Mutating a minibinder against a 4-vinyl reductase domain protein

The starting design is a 75-residue minibinder with four helices, modelled against a largely helical surface of a 4-vinyl reductase (4VR) domain-containing protein from Chloroflexota.

Target sequence: MSGQLTNRYARQILDAARSLIGPEAYRDALRQAGLTRYEEALPPLSPEPGITFEEISAFCQAIRERFGPDGRWMLRRIGHEVLQRDLQAYGWVANLVRLVSGILQAPRERVYNAWQRAAAVVRTETGSSPQVWREGDWVYWENPSCPYCVGVSCAEPCCDLPAGVLEALTAWVLERPVGAIRVIEESCRGRGEPACRYRVEW

Starting binder sequence: NDDDEDEEEDEELEKKSTRLVRRLKRNGGSDDDIIQVLADGVKAYRKNHGPKHDFSFVLSDLSDENADEVLAALQ

This is the structural model for those sequences.
């Protein structure tokens, strides 16, 4: 049923969250999620299993609750930061790839390719099963094993952290501000639906 | 000053690679030639920063065929 994030993937998320919400909110969210073991140190940089889907979901829920009406937006910002940090790790090569891909491929193909590779990373780092496809002008992401709402009951779709990652990835591909990209969660396991499903608009 | 030289080299490599790609596009160069400039750039970056990165993700918005061509050139 539930799985685990690798230490290195969990580290990326926790570090991004810590940088955006500050040390007091971060510590409170760790405590609420049962992650007190990380109050003094981030998960190690390793591919070994690190935290469970229940733990990361509870961490996201703690942030959602703490920031009230701004909680969903805060989770999207954390997703933006995760992606920006990933791209920074590759230095100027990421810029060259974007230039080359912009010459060789149309925008929707580039978004589709980028989402497919992000899905491959998610499969490796979480063991979950996201699928990506095109349907007309739309690019879709669907994950029946999404970590971010395990054990959560939501009135509206609530998996904003992965939506934020996809927003930032799409913005990077298209060379547009993140605010020009909208990833819409159409279906959410936290709402009782069989999978978390997203589509993107720009 | 070793760090300063590495940063200057990175800036020069990025500028050179960018200019070559744009020149190839402008002059009707083949897709394979453009991909080769990218592969050379990845090689140079890896030489300067070590092999610790999984470059398959950084190729993220290329088609599988083009990404595989870059990765093959890195061997």
């Amino acid at each position: 049923m539930s799985g685990q994030l690798t230490n290195r993937y969990a580290r990326q998320i926790l570090d991004a969250a810590r940088s955006l919400i500050g040390p007091e909110a971060y510590r409170d969210a760790l405590r609420q999620a049962g992650l007190t073991r990380y109050e003094e140190a981030l998960p190690p940089l390793s591919p070994e299993p690190g935290i469970t889907f229940e733990e990361i979901s509870a961490f996201c829920q703690a942030i959602r609750e703490r920031f009230g009406p701004d909680g969903r937006w805060m989770l999207r910002r954390i997703g933006h930061e995760v992606l920006q940090r990933d791209l920074q790790a590759y230095g100027w090569v990421a810029n060259l790839v974007r230039l080359v891909s912009g010459i060789l491929q149309a925008p929707r193909e580039r978004v589709y390719n980028a989402w497919q590779r992000a899905a491959a990373v998610v499969r490796t780092e979480t063991g979950s099963s996201p699928q990506v496809w095109r349907e007309g002008d739309w690019v879709y992401w669907e994950n029946p094993s999404c970590p971010y709402c395990v054990g959560v009951s939501c009135a509206e779709p609530c998996c904003d952290l992965p939506a934020g990652v996809l927003e930032a990835l799409t913005a990077w591909v298209l060379e547009r501000p993140v605010g020009a990209i909208r990833v819409i969660e159409e279906s959410c396991r936290g709402r009782g639906e069989p999978a978390c499903r997203y589509r993107v608009e720009w | 000053n070793d760090d300063d030289e590495d940063e200057e080299e990175d800036e020069e490599l990025e500028k050179k690679s960018t200019r070559l790609v744009r020149r190839l596009k402008r002059n009707g160069g083949s897709d394979d030639d453009i991909i080769q400039v990218l592969a050379d750039g990845v090689k140079a970056y890896r030489k300067n920063h070590g092999p610790k990165h999984d470059f398959s993700f950084v190729l993220s918005d290329l088609s599988d065929e083009n990404a595989d061509e870059v990765l093959a050139a890195l061997q």

The binder's first helix runs along target W92, L96, L99, V100 and I103, and its second lies against the stretch from target Y90 to L104. The third helix and its flanking loops reach target Y90, S101, A114 and V121, while the fourth offers a salt bridge to target R117. Each round mutates the parent, meaning the best design so far. All structures and binding effects are computed rather than measured, so they may be mistaken.

Are S17H and S60G bad news for binding? No, good news: predicted binding rises. In the first helix, histidine touches target L96 as serine did. In the third, glycine gives up the serine's side-chain contacts with target A114 and R117 but keeps the backbone hydrogen bonds to both. Having no side chain may let the backbone settle more comfortably here, although this round alone cannot divide the credit. Both mutations carry forward.

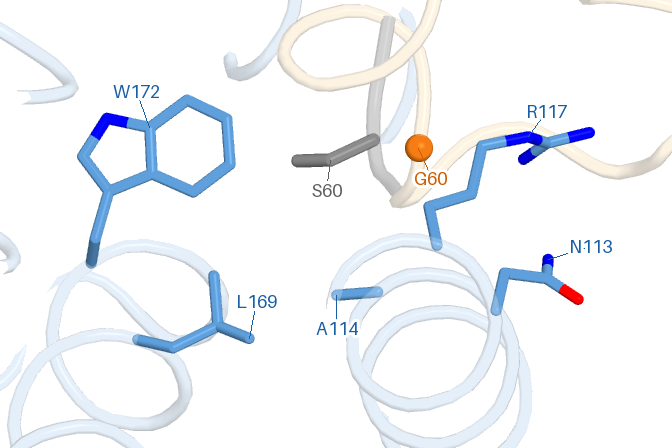
S60G beside target N113, A114 and R117, with the old side chain in gray, the new residue in orange and target residues in blue. Only one of the repeated predictions is pictured each time, with dashes for its possible hydrogen bonds; a bond that most other predictions lack is treated as absent in the text.

Do L38W and Y45L damage binding to the target? They do; predicted binding suffers badly. In the parent's second helix, L38 nestles among target L96, V97 and V100, while Y45 lies along target Y90 to V93 and hydrogen-bonds to the backbone of target A89 and G91. The variant cannot be placed reliably, so its contacts are unknown. Tryptophan may be too bulky, and a leucine side chain cannot make the tyrosine's hydrogen bonds. The parent stays.

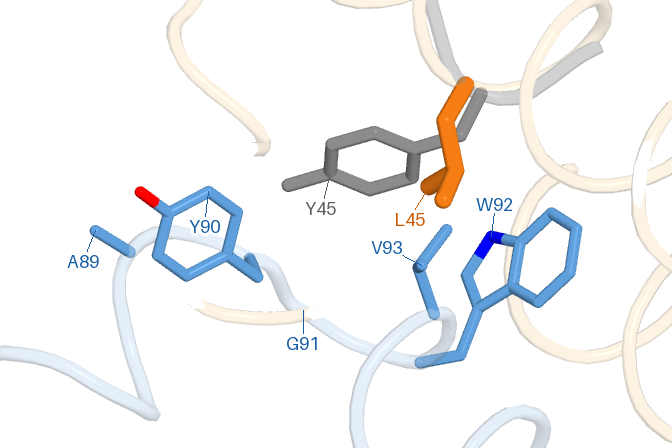
Y45L, overlaid on the parent's pose, with target A89, Y90, G91, W92 and V93.

Does the K25V variant bind more tightly or more loosely than the parent? Neither; it is predicted to bind about as well. Lysine and valine both rest against target I103 from the first helix, suggesting that a little hydrocarbon is enough and the charge matters little. Elsewhere, binder D61 loses touch with target W172. The mutation is not kept.

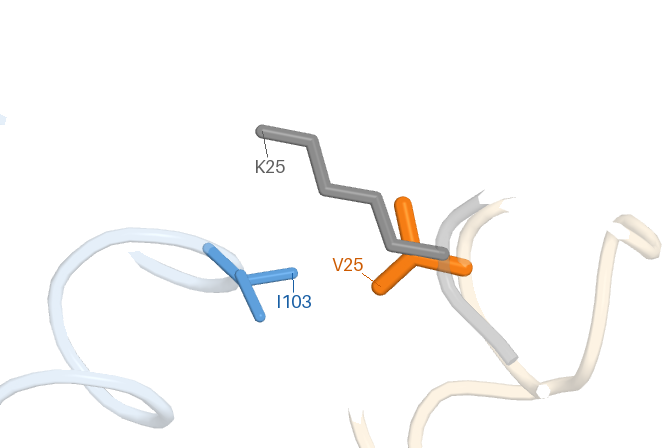
K25V next to target I103.

Does L38S help or hurt? It hurts predicted binding severely. The leucine in the second helix fills a greasy patch formed by target L96, V97 and V100, and with serine there the model finds no dependable way to seat the binder. A small polar side chain probably leaves that patch unfilled. Because this mutation comes alone, it points to L38 as an anchor, and the parent keeps it.

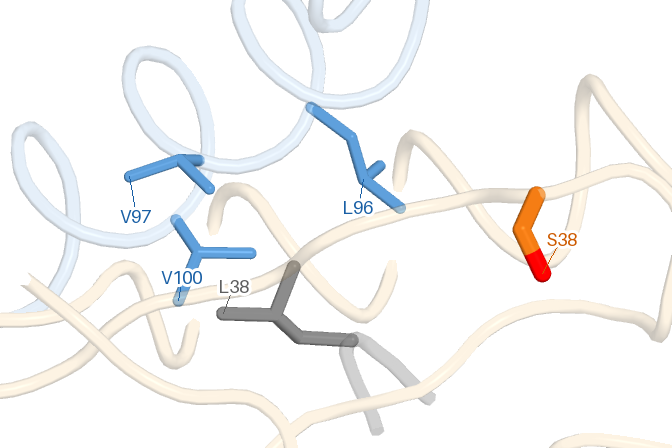
L38S, overlaid on the parent's pose, with target L96, V97 and V100.

If D61A were made, would binding suffer? No, it is predicted to improve. The aspartate in the third helix hydrogen-bonds to target S101 and lies against target R110, W172 and V173, while its backbone bonds to target Q105 and N113. Alanine keeps the W172 contact and uses its backbone to bond to S101 and Q105. Nearby, binder S56 gains a backbone hydrogen bond to target R117, binder F57 meets target Y90, and binder L62 meets target V100, though binder N66 loses its hydrogen bond to target Q105. Burying a carboxylate beside nonpolar residues is costly, which may explain why alanine fares better. D61A joins the parent.

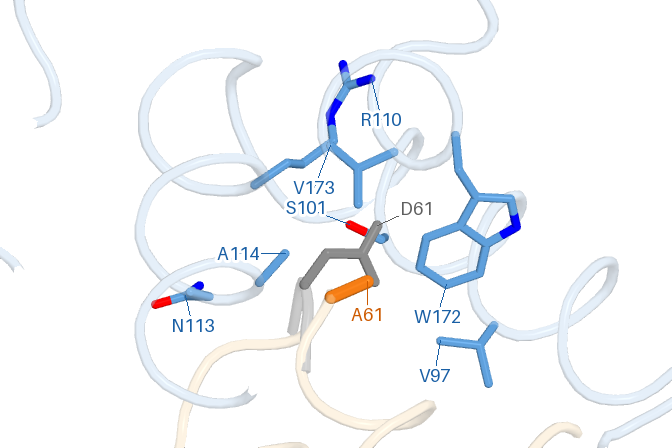
D61A among target S101, R110, N113, W172 and V173.

Is D31A bad news for binding? No, the prediction is neutral. The aspartate in the second helix leans on target L104, which alanine only grazes. A carboxylate has little to offer a leucine, so the contact is probably worth little. The parent is unchanged.

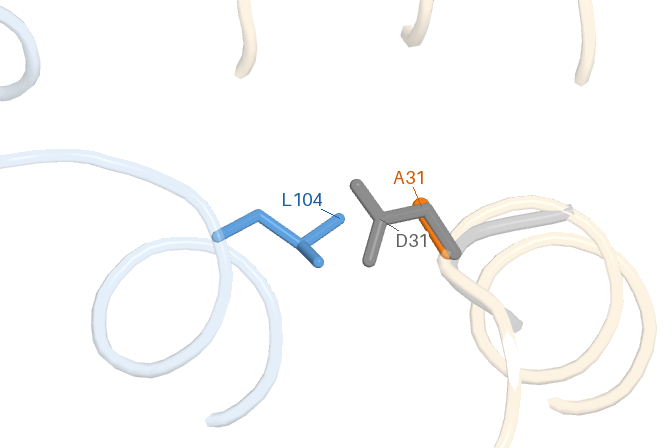
D31A next to target L104.

Do V42I and D64P damage binding? They don't; modelled binding improves. In the second helix, isoleucine meets target V93 as valine did, with more hydrocarbon to bury. In the fourth, proline gives up the salt bridge to target R117 and just brushes target N113. Binder Y45 also loses contact with target Y90, and binder V58 with target A94. The contacts do not explain the gain; a snugger fit at 42 or a stiffer backbone at 64 might. Both mutations carry forward.

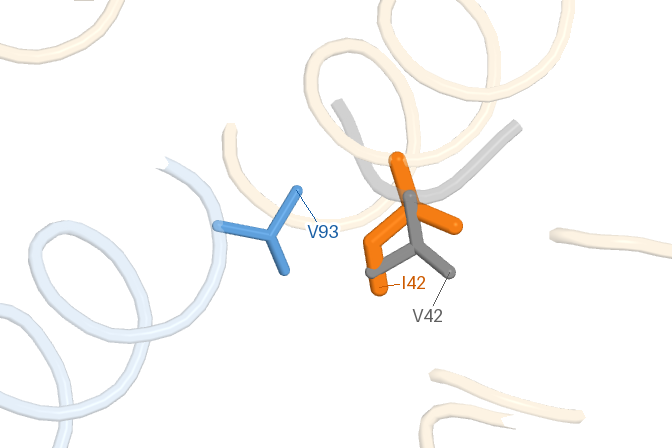
V42I next to target V93.

With T18S and E65D, does the binder hold on more tightly or more loosely? Neither; computed binding is about the same. Position 18 in the first helix only skims target L96 and L99 as either threonine or serine, and position 65 in the fourth has no lasting target contact as either acid. Binder R22 picks up target L99, while binder H53 loses its hydrogen bond to the backbone of target A89. These look like mild changes at the margins, and neither is kept.

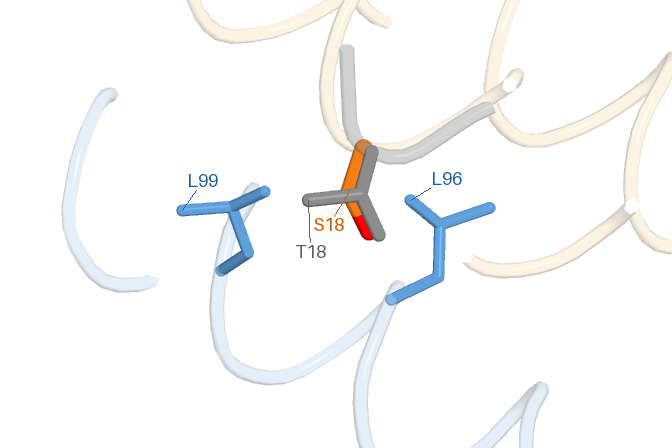
T18S near target L96 and L99.

Do G60A and E65D help or hurt? They hurt predicted binding. Alanine in the third helix touches target R117, but the glycine's backbone hydrogen bond to target A114 disappears, as does the contact of binder F57 with target A118. E65D again makes no steady contact and was tolerated alongside T18S, so suspicion falls on G60A. Size may not be the whole story, since the original serine also made the A114 bond. The parent stays.

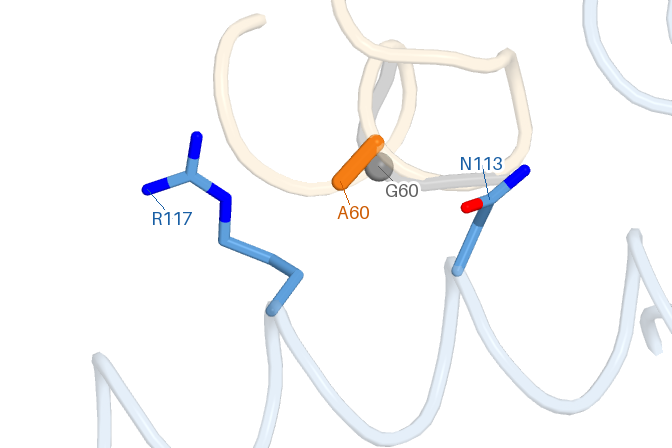
G60A beside target N113 and R117.

If E7A, S56T, N66Y and L71N were made together, would binding suffer? No, it is expected to improve. In the third helix, threonine settles against target R117, which serine scarcely reached. In the fourth, tyrosine lies against target L104 and Q105, where asparagine made only glancing contact. Binder V58 regains target A94, while binder F57 loses target A118. Binder positions 7 and 71 have no steady target contact before or after, so the added methyl group and aromatic ring are the likelier contributors, though neither is tested alone. All four carry forward.

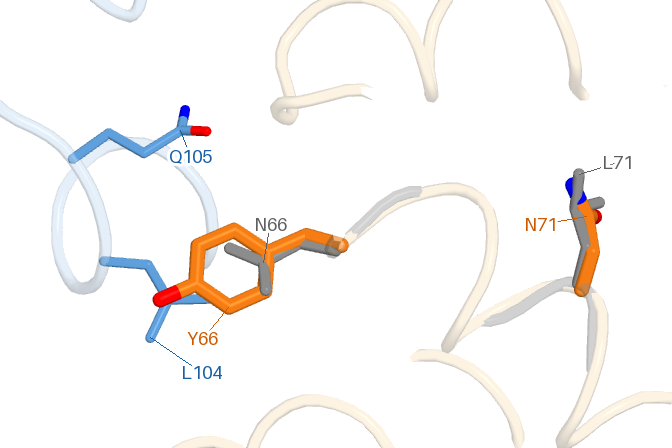
N66Y and L71N with target L104 and Q105.

Are D31N and F57L bad news for binding? Yes, predicted binding suffers. Asparagine in the second helix keeps the aspartate's contact with target L104. In the third helix, however, phenylalanine spans target L83, Y90, R117 and V121, whereas leucine reaches only Y90. Binder L59 also parts from target V97. Losing the broad aromatic ring is the more plausible cause, and neither mutation is kept.

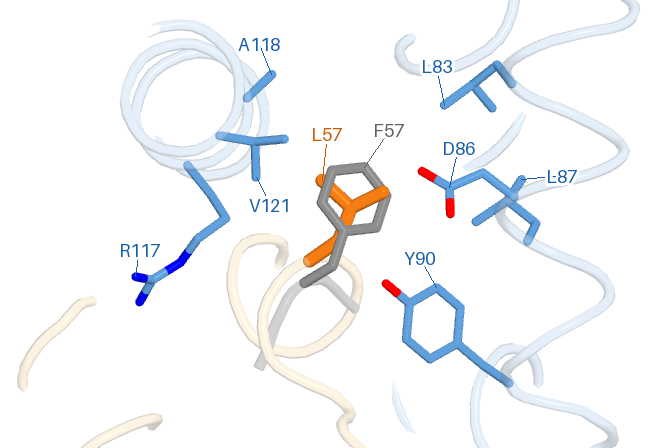
F57L among target L83, Y90, R117, A118 and V121.

Do T18V and Y45L damage binding? They do; it weakens in the model. Valine in the first helix touches target L99 as threonine does in this parent. Leucine in the second keeps the tyrosine's contacts with target W92 and V93 but not G91. Binder V58 and L59 also lose target A94 and V97, respectively. The shorter side chain may cover this turn of the target less well, but Y45L has only appeared with another mutation, so the blame is uncertain. The parent stays.

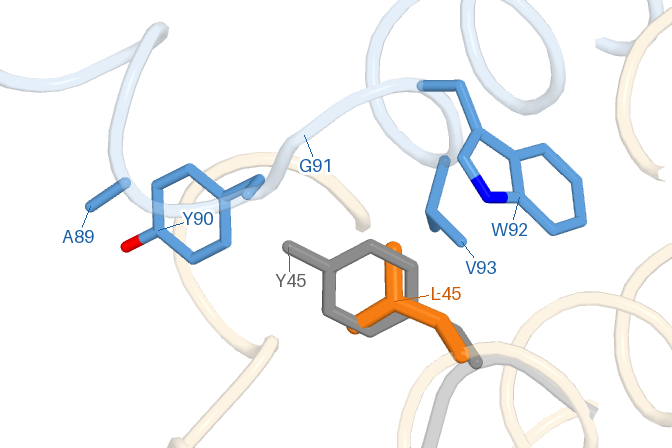
Y45L beside target Y90, G91, W92 and V93.

Does the H17S variant bind more tightly or more loosely than the parent? Neither; its predicted binding is similar. Histidine in the first helix touches target W92 and L96, and the restored serine only L96. The ring thus seems dispensable, which suggests that S60G supplied the first round's gain, although the design has changed since then. The parent keeps H17.

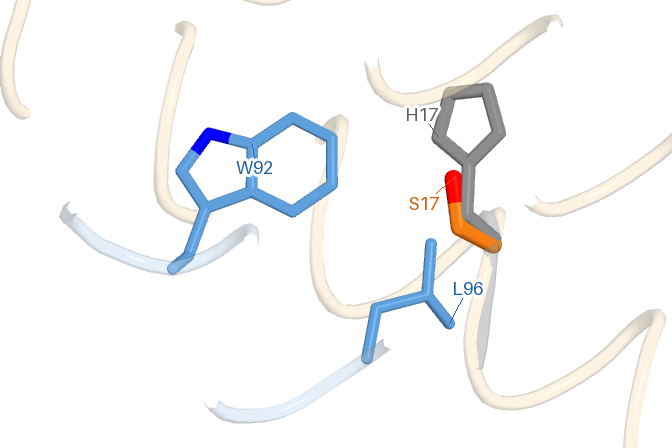
H17S near target W92 and L96.

Do D3E and D31A help or hurt? Neither, according to the prediction. Position 3 in the first helix has no persistent target contact with either acid. In the second helix, alanine this time preserves the aspartate's contact with target L104, and again the charge appears unnecessary. Neither mutation is adopted.

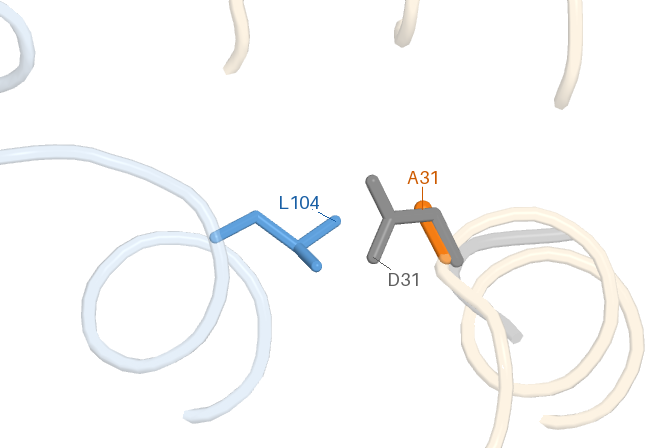
D31A beside target L104.

If V37I and F55Y were made, would binding suffer? Yes, it is predicted to suffer. Position 37 in the second helix hardly reaches target L96 either way, and both rings at loop position 55 rest against target Y90 and V93. Binder L59 loses its contact with target V97. The extra bulk or the new hydroxyl might disturb the fit, but the contacts give no clear explanation. The parent stays.

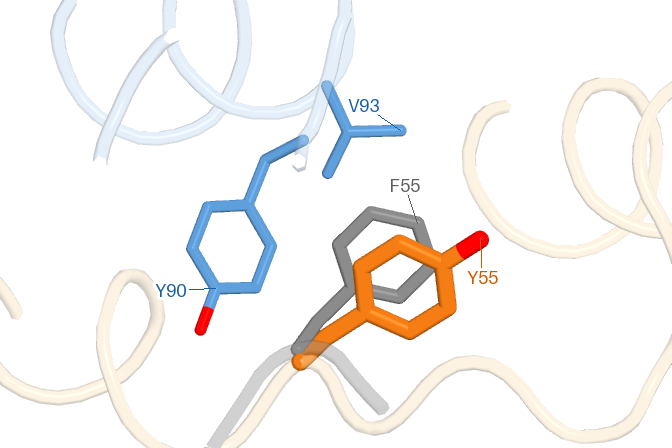
F55Y beside target Y90 and V93.

The best design overall comes from the tenth round and is predicted to bind far better than the start, with a confidently modelled interface. It carries E7A, S17H, V42I, S56T, S60G, D61A, D64P, N66Y and L71N.

Final binder sequence: NDDDEDAEEDEELEKKHTRLVRRLKRNGGSDDDIIQVLADGIKAYRKNHGPKHDFTFVLGALSPEYADEVNAALQ

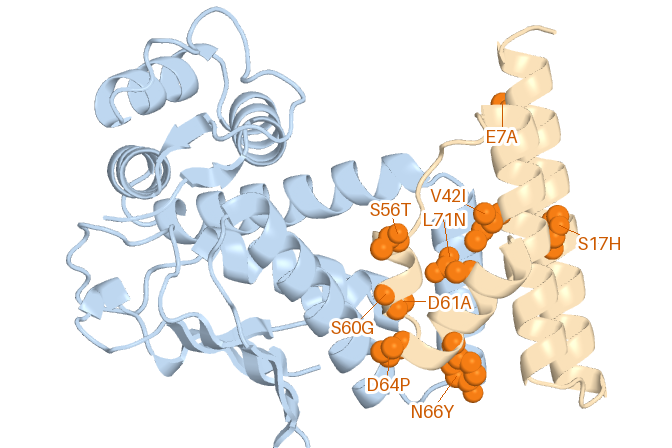
The whole final complex, with the target in pale blue, the binder in pale orange and side chains that differ from the start as orange spheres.

What does this target want from a binder? The predictions favor well-fitted nonpolar side chains along target Y90 to L104. The clearest case is leucine at binder position 38, facing target L96, V97 and V100. Paired mutations also support phenylalanine at binder 57 and tyrosine at binder 45. Where the third helix hydrogen-bonds through its backbone to target A114, S101 and Q105, small uncharged residues do best: glycine at 60 and alanine at 61. Binder I42, T56, P64 and Y66 belong to favorable combinations, though their separate worth is unknown, while positions 17, 25 and 31 allow some variety.

The predictions argue against a small polar residue at binder 38 and an acid at 61. Less directly, they disfavor tryptophan at 38, alanine at 60, leucine in place of the rings at 45 and 57, and V37I combined with F55Y.